The target is a restriction endonuclease from Bacteroidetes bacterium 4572_128, or possibly one domain of it: MEKKSYIFSEISFKILNEIAYFDQVWSREIFKEWFNFQYEINEYDEKFLKELIKINEYRMDFYSELQLSLHFISPFLSRVGLNTKYFSSWFETKLQGIINGYKLKGNLDFMLASGKLKPEIPYFFIQEFKKSAPIPKHPRGQLFAQMAVAIENNKINKIRGAYNIGRFWFFVVLEKIGVSKYQYHESKAFDSLDIEHLKQIFIILKSVKHKYCKL

The starting binder is this nanobody, numbered sequentially rather than by an antibody scheme: QVQLQESGGGLVQAGGSLRLSCAASGRTSSLKTMGWFRQAPGKEREFVAAIWLEIGLTYDADSVKGRFAISRDNAKNTVYLQMNSLKPEDTAVYYCAAARQWSEDFDPEDFDYWGQGTQVTVSS

Co-folded model of the target and the binder:
Amino acid sequence: MEKKSYIFSEISFKILNEIAYFDQVWSREIFKEWFNFQYEINEYDEKFLKELIKINEYRMDFYSELQLSLHFISPFLSRVGLNTKYFSSWFETKLQGIINGYKLKGNLDFMLASGKLKPEIPYFFIQEFKKSAPIPKHPRGQLFAQMAVAIENNKINKIRGAYNIGRFWFFVVLEKIGVSKYQYHESKAFDSLDIEHLKQIFIILKSVKHKYCKL
Amino acid sequence: QVQLQESGGGLVQAGGSLRLSCAASGRTSSLKTMGWFRQAPGKEREFVAAIWLEIGLTYDADSVKGRFAISRDNAKNTVYLQMNSLKPEDTAVYYCAAARQWSEDFDPEDFDYWGQGTQVTVSS
């Protein structure tokens, strides 16, 4: 029986909890394997990251979403190197699916997925938000709905993602624990204008690339 | 396991200012959001302002935008509400509230802990 339809950008946490059961896990143990990836950032990448901060640090809090993406996030993701012959970075990609009888659809900001002409198997999602909005358009509700659709469409039990609000990044894991039941895990904030944090984000994304982009 | 204590309420003339404080004690490391709600006689409790404790991002209700500002002191787990250009319609009991999750809707149901409230009265 089909219920109401939602566009991802309208999904608040209230609507998310109408759609399915979402429970927060307070422990951050799930991030230890992901974040403890052994990777040595070479001197050229470290220099790039420092300069990226230097160029953007005085204006980032005033960027529009497009400015944030073009001036900082896109150059950073490009340097991480998430585009390979086996999987790619996909932008503004349409996603849709059904959860608990609710039809969900909309565009994604960023997805790491297999496929050549269109994305096929999703591995990682990023949702971008500018800092200056008086009330942000549901960064977590939107992202978790997208991740839940990916879980159901691909019959998997776990998927990873991130969202940012301006300079701050949060990493998330969504796990299916039953029919229309999920639990989510959220990392601490990472400040992308702090060089040690930006290095950590870089390594975390390298971990995704090297460990979590396979079936 | 978290207690919230408001202070700083009182009587003030229209156009005046007040600063409310809310001190959190107990297991405050679990808190992600703190904020202020208010309730005038005969009206529903309404959102005033909130702060995402970890990153300092703030949000204000349209009715108080430009006049009120929420801020924090994470070392003491205290948040403040600076209220400027006060109007008689700002008269209410102001409640401090806290949540273990970020509240994206600022619905009172999203807040786990509440203070006892402090009266703010704005005379014409």

All structures and binding outcomes here are computed predictions, and none comes from an experiment.

## Mutant 1: positions 32 and 104

Together, the binder swaps Lys32→Tyr and Glu104→Lys are expected to reduce affinity sharply. In CDR1, Lys32 sits near a like charge, the target's Arg28. In CDR3, Glu104 rests against target His138, Pro139 and Arg140, hydrogen-bonding to the last one's backbone. The mutant cannot be placed reliably, so its contacts offer no explanation. The starting sequence remains the working design.

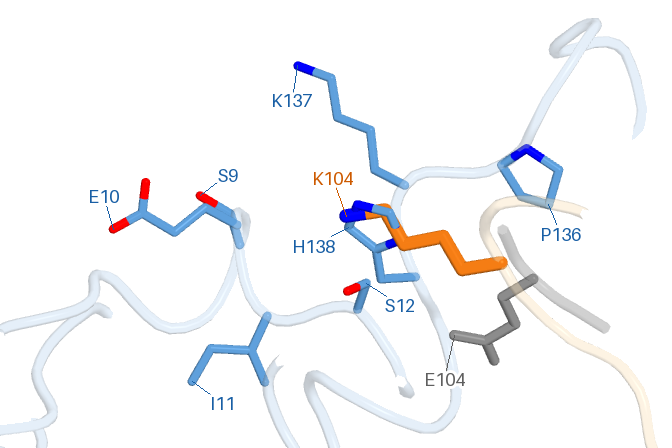
Glu104→Lys laid onto the starting pose, with the old side chain gray, the new one orange, and target residues including Pro136, Lys137 and His138 blue. Only one of the repeated predictions is pictured each time, with dashes for its possible hydrogen bonds; the description keeps to bonds found in a majority of the models.

## Mutant 2: positions 29, 32 and 57

With Ser29→Asn, Lys32→Tyr and Leu57→Tyr, the nanobody is more likely to bind, by the model. Tyr32 replaces the unfavorable charge with a ring that lies against target His138 and Arg140 and hydrogen-bonds to His138 and Tyr163. In CDR2, Leu57 meets only target Lys131, whereas the larger Tyr57 also reaches the hydrophobic Ile165 and Phe168. Asn29 merely grazes target Trp26.

The tyrosines are plausible contributors, though the whole pose shifts and no swap is tested alone. All three enter the working design.

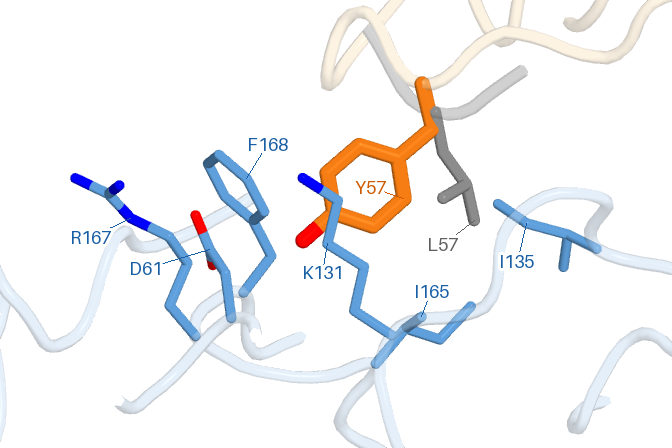
Leu57→Tyr beside target Lys131, Ile165 and Phe168.

## Mutant 3: positions 32 and 59

Pairing Tyr32→Ile with Tyr59→Asp is expected to reduce affinity. Isoleucine has no hydroxyl, so the hydrogen bonds to target His138 and Tyr163 disappear, leaving a faint contact with Arg140. Binder Tyr59 leans on target Pro134, while Asp59 finds no lasting partner. Losing either ring could account for the decline.

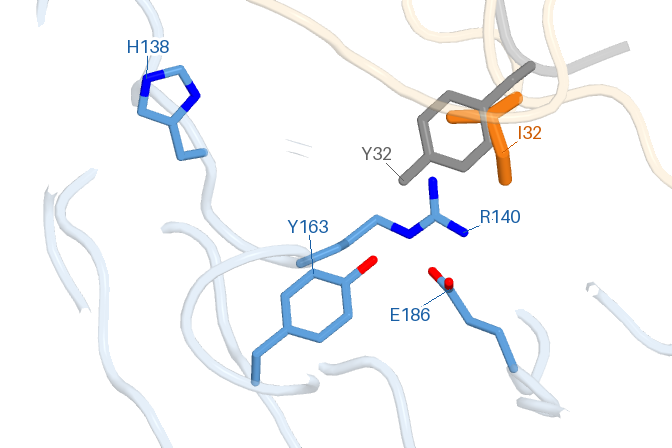
Tyr32→Ile among target His138, Arg140, Tyr163 and Glu186.

## Mutant 4: positions 54, 100 and 107

The model rates a mutant carrying Glu54→Asp, Arg100→His and Asp107→Gly far less likely to bind. In the working design, Glu54 touches target Phe170 and hydrogen-bonds to the Ala189 backbone. Binder Arg100 lies on target Trp26, and binder Asp107 forms a salt bridge with target Lys14. Each swap shortens or removes a side chain, perhaps putting these partners out of reach, but there is no dependable pose to confirm it.

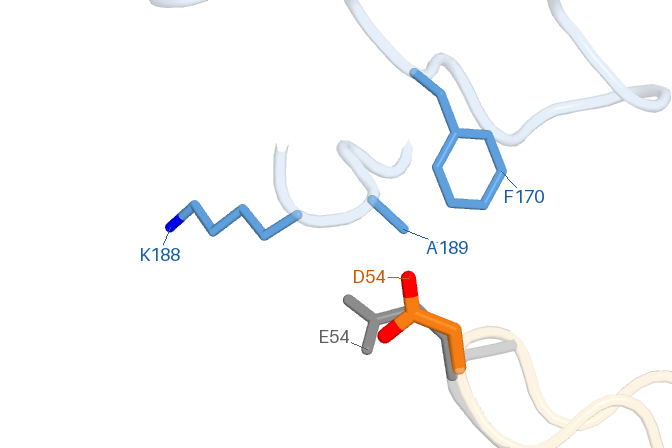
Glu54→Asp next to target Phe170, Lys188 and Ala189.

## Mutant 5: positions 32 and 104

Tyr32→Asp and Glu104→Thr make binding less likely in the model. Asp32 gains a salt bridge with target Arg140 but gives up tyrosine's packing and its hydrogen bonds to His138 and Tyr163. Binder Thr104 touches just target Ile135, where glutamate spans Ser12 and Pro136 through His138. One new charge pair apparently cannot repay those losses.

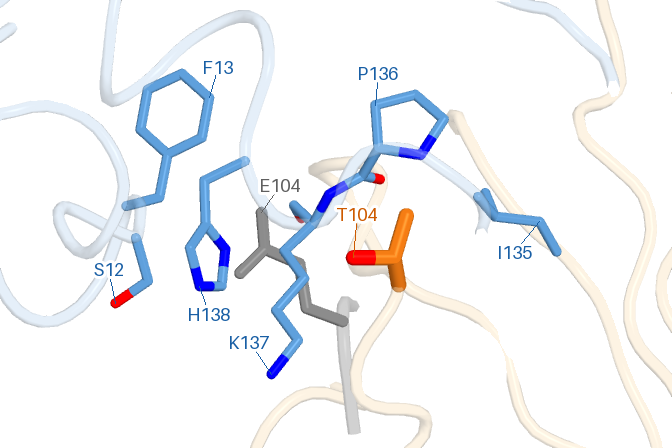
Glu104→Thr with target Ser12 and the loop from Ile135 to His138.

## Mutant 6: positions 29, 54 and 57

A large reduction in affinity is expected from Asn29→Ser, Glu54→Pro and Tyr57→Arg. No reliable complex emerges, so the reasons are conjecture. Binder Asn29 has little contact to lose. Proline cannot reproduce Glu54's side-chain hydrogen bonding near target Ala189 and may distort CDR2, while Arg57 would bring a positive charge toward target Lys131.

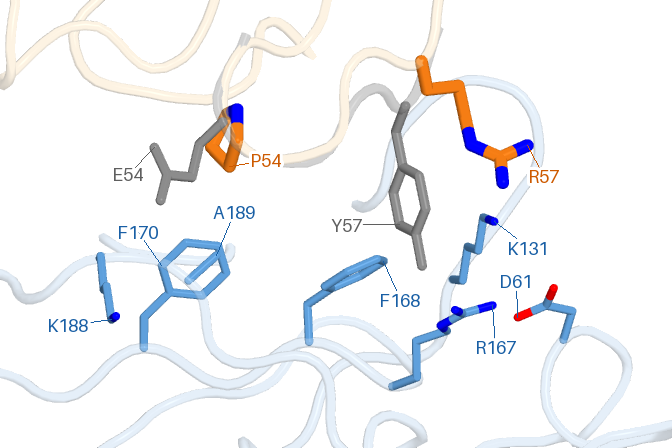
Tyr57→Arg and Glu54→Pro with target Lys131, Phe168, Phe170 and Ala189.

## Mutant 7: positions 30 and 52

The combination of Ser30→Thr and Trp52→Tyr is expected to enhance affinity. Thr30 sits against target Trp26, as serine does. The bigger change is at binder position 52, where tryptophan covers target His138, Ile165 and Phe170 and the smaller tyrosine meets Ile135 instead.

Binder Tyr32 now hydrogen-bonds to target Gln24 and Glu186 rather than His138 and Tyr163, and binder Trp102 gains contact with target Arg140. A smaller ring may let its neighbors settle better, although these trades do not clearly explain the gain. Both swaps join the working design.

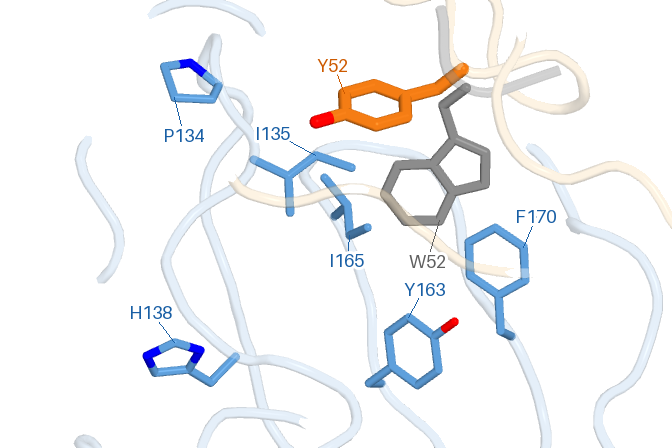
Trp52→Tyr amid target Ile135, His138, Ile165 and Phe170.

## Mutant 8: positions 52 and 106

After Tyr52→Gly and Phe106→Tyr, the nanobody is much less likely to bind, by the model. Glycine removes the ring resting on target Ile135 and makes CDR2 more flexible. Tyr106 adds a polar hydroxyl to a ring that meets the target's nonpolar Pro134. Either could hurt, and the mutant's placement is too uncertain to say which.

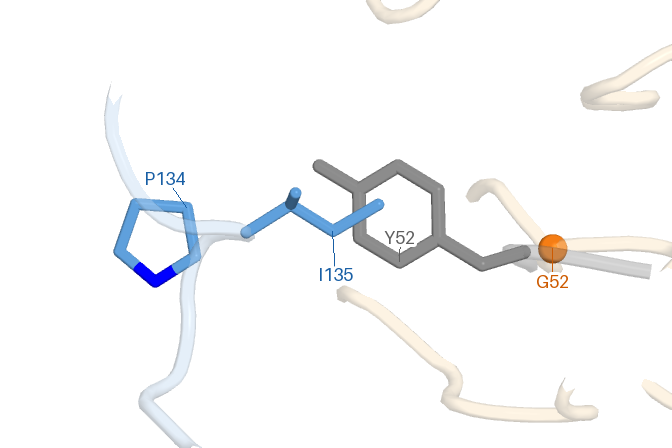
Tyr52→Gly beside target Pro134 and Ile135.

## Mutant 9: positions 30 and 32

Introducing Thr30→Pro and Tyr32→Asn is expected to reduce affinity. Pro30 loses steady contact with target Trp26, and Asn32 only brushes it. Although asparagine can form hydrogen bonds, it keeps neither of tyrosine's, to target Gln24 and Glu186, probably because it is too short. New contacts elsewhere do not appear to compensate.

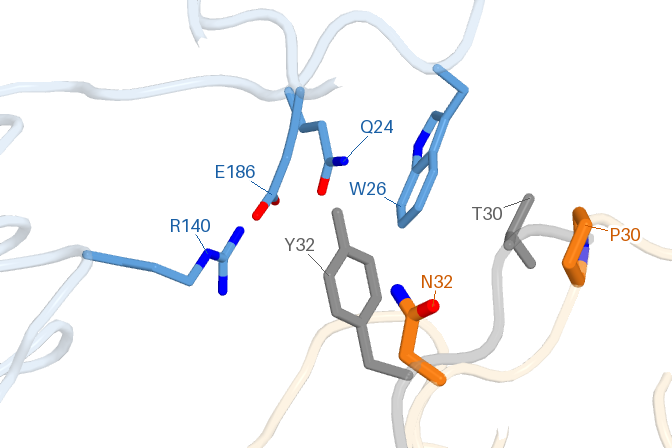
Tyr32→Asn and Thr30→Pro facing target Gln24, Trp26, Arg140 and Glu186.

## Mutant 10: positions 32 and 57

Tyr32→Arg with Tyr57→Gln leaves the modelled nanobody far less likely to bind. Arg32 makes a salt bridge with target Glu186, but it also approaches target Arg28, recreating the like-charge pairing of the original lysine. Binder Gln57 still touches target Lys131 yet loses Ile165 and Phe168. Repulsion and an uncovered hydrophobic patch plausibly outweigh the salt bridge.

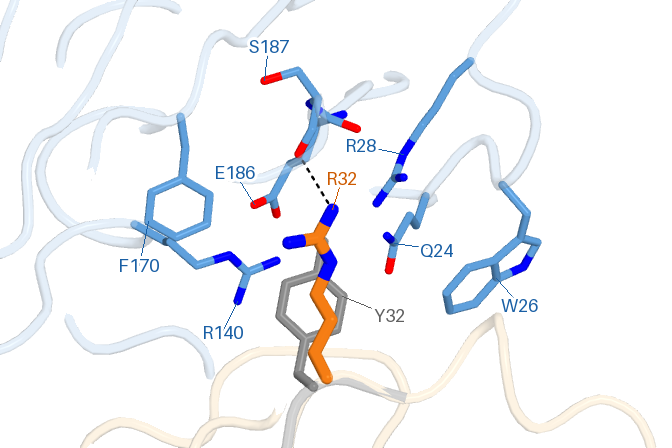
Tyr32→Arg with target Arg28, Arg140, Glu186 and Ser187.

## Mutant 11: positions 30 and 104

Enhanced affinity is expected from Thr30→Ser and Glu104→Lys. The restored Ser30 stays against target Trp26. Lys104 gives up glutamate's hydrogen bonds to target His138 and lies along Pro136, Lys137 and His138, suggesting that its long hydrocarbon stem is useful here. Binder Tyr32 gains a hydrogen bond to target Arg140, while binder Tyr57 and Tyr59 bond to the target backbone at Arg167 and Lys131, respectively.

Both swaps pass into the working design. Lys104 and Tyr32 also appear together in mutant 1, so their value seems to depend on the surrounding residues.

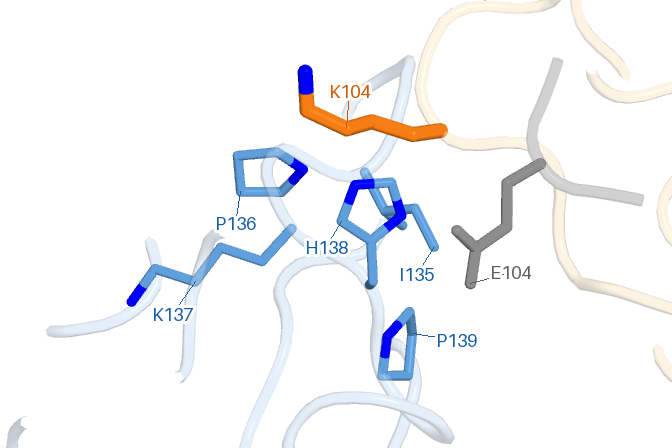
Glu104→Lys alongside target residues Ile135 to Pro139.

## Mutant 12: positions 32, 54 and 57

Combining Tyr32→Trp, Glu54→Lys and Tyr57→Trp is expected to reduce affinity greatly. The model finds no convincing arrangement, leaving only the old contacts as clues. Tryptophan is bulkier than tyrosine and lacks its hydroxyl, so it may fit poorly by target Arg140 and Glu186, or over Ile165 and Phe168. Lys54 reverses the charge of the residue bonded to target Ala189.

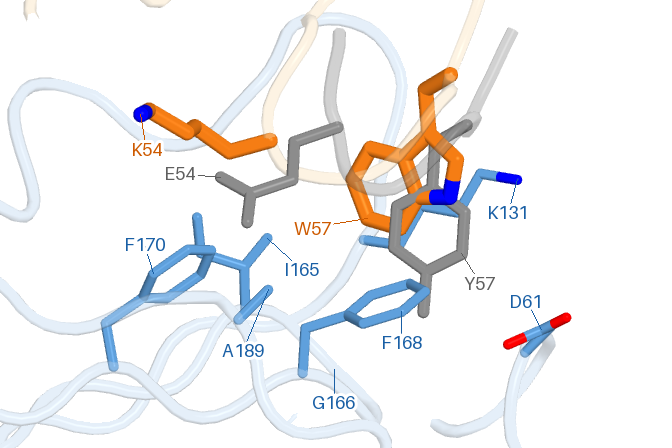
Tyr57→Trp and Glu54→Lys near target Lys131, Ile165, Phe168 and Ala189.

## Mutant 13: positions 55 and 57

By the model, Ile55→Val and Tyr57→Phe make binding far less likely. Valine trims a carbon from a side chain nestled against target Ile165, Phe168 and Phe170. Phenylalanine keeps the ring of Tyr57 but drops the hydroxyl, the likely source of its hydrogen bond to the target's Arg167 backbone. This patch seems to demand a precise fit, though the mutant yields no trustworthy pose and the two effects cannot be separated.

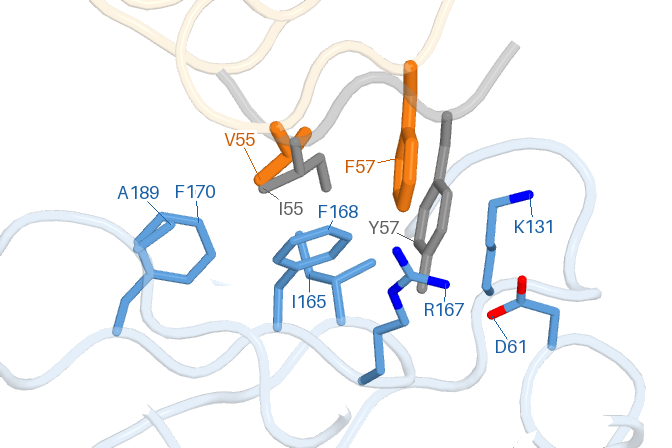
Tyr57→Phe and Ile55→Val with target Ile165, Arg167, Phe168 and Phe170.

## Mutant 14: positions 52 and 103

The swaps Tyr52→Arg and Ser103→Gly are expected to reduce affinity steeply. Arginine puts a charge where tyrosine meets the target's hydrophobic Ile135. Binder Ser103 has no consistent partner, but glycine there could loosen CDR3. Both ideas are tentative, since the model cannot settle on a bound structure.

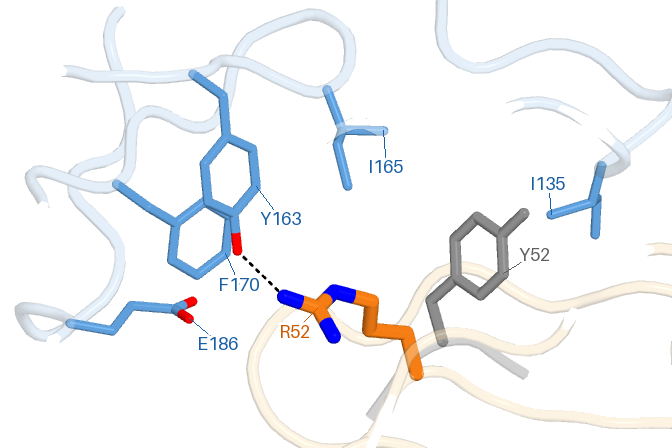
Tyr52→Arg among target Ile135, Tyr163, Ile165 and Phe170.

## Mutant 15: positions 30, 57 and 104

With Ser30→Met, Tyr57→His and Lys104→Asp, binding becomes much less likely in the model. No credible pose shows why. Methionine may crowd target Trp26, and histidine offers less hydrophobic surface to target Ile165 and Phe168. Aspartate lacks the length that lets lysine follow the target loop from Pro136 to His138.

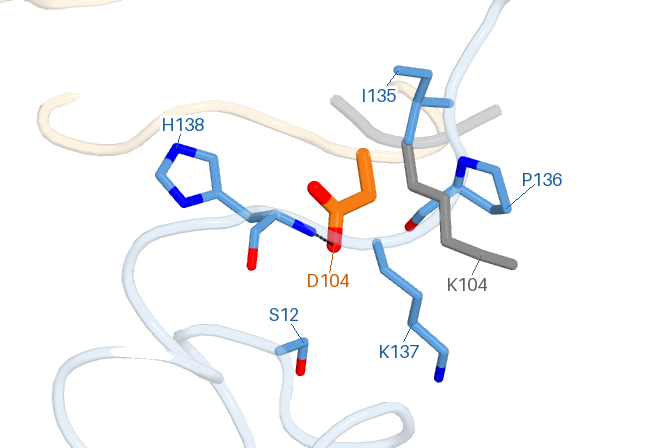
Lys104→Asp beside target Pro136, Lys137 and His138.

## Mutant 16: positions 29 and 57

Asn29→Phe plus Tyr57→Leu is expected to reduce affinity. Phe29 makes fuller contact than asparagine, settling on target Gln24 and Trp26, although binder Ser30 loses its own hold on Trp26. Leu57 again reaches only target Lys131, forfeiting Ile165, Phe168 and the Arg167 backbone bond. Those losses probably exceed any gain in CDR1, and the working design is unchanged.

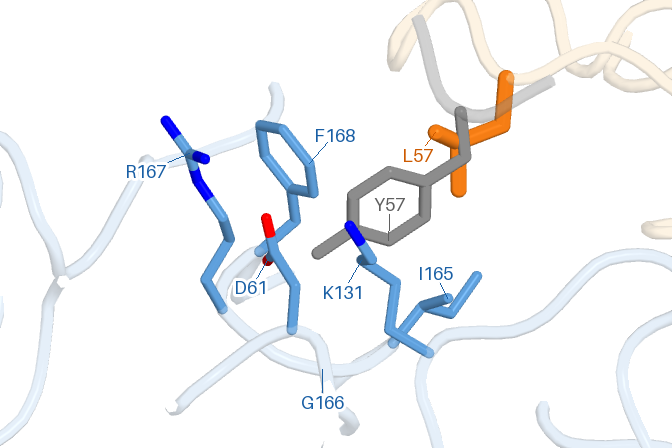
Tyr57→Leu with target Lys131, Ile165, Arg167 and Phe168.

## What this target wants

The best design overall is mutant 11: QVQLQESGGGLVQAGGSLRLSCAASGRTNSLYTMGWFRQAPGKEREFVAAIYLEIGYTYDADSVKGRFAISRDNAKNTVYLQMNSLKPEDTAVYYCAAARQWSKDFDPEDFDYWGQGTQVTVSS

It differs from the start by Ser29→Asn, Lys32→Tyr, Trp52→Tyr, Leu57→Tyr and Glu104→Lys. The model finds it far more likely to bind than the starting nanobody, with moderate confidence in the interface.

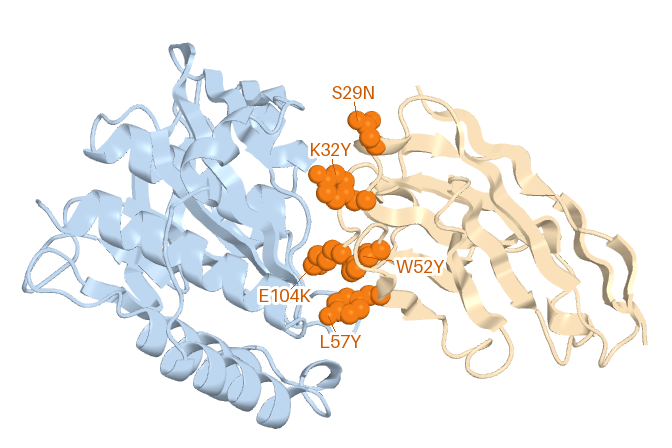
The whole final complex, with the target pale blue, the binder pale orange and the side chains that differ from the start as orange spheres.

Because every mutant combines swaps, preferences at single positions are inferences. The predictions favor covering the target's hydrophobic Ile165, Phe168 and Phe170 with binder Ile55, Tyr57 and Trp102, the last never varied. They also favor tyrosine at binder position 32, where a neutral ring can both pack against and hydrogen-bond to target Arg140 and Glu186.

Along the target loop from Pro134 to His138, the favored binder offers rings at positions 52 and 106 and a long side chain at 104, with lysine succeeding in a design that already has Tyr52 and Tyr57. A small serine or threonine at 30 meets target Trp26, while binder Glu54 and Tyr59 hydrogen-bond to the target backbone.

The predictions disfavor replacing binder Tyr32 or Tyr57, even with other aromatics or to gain a salt bridge at 32. Mutants that shorten Ile55, replace Glu54 or remove the ring at 52 also fare poorly. Above all, the model favors snug hydrophobic packing backed by well-placed hydrogen bonds.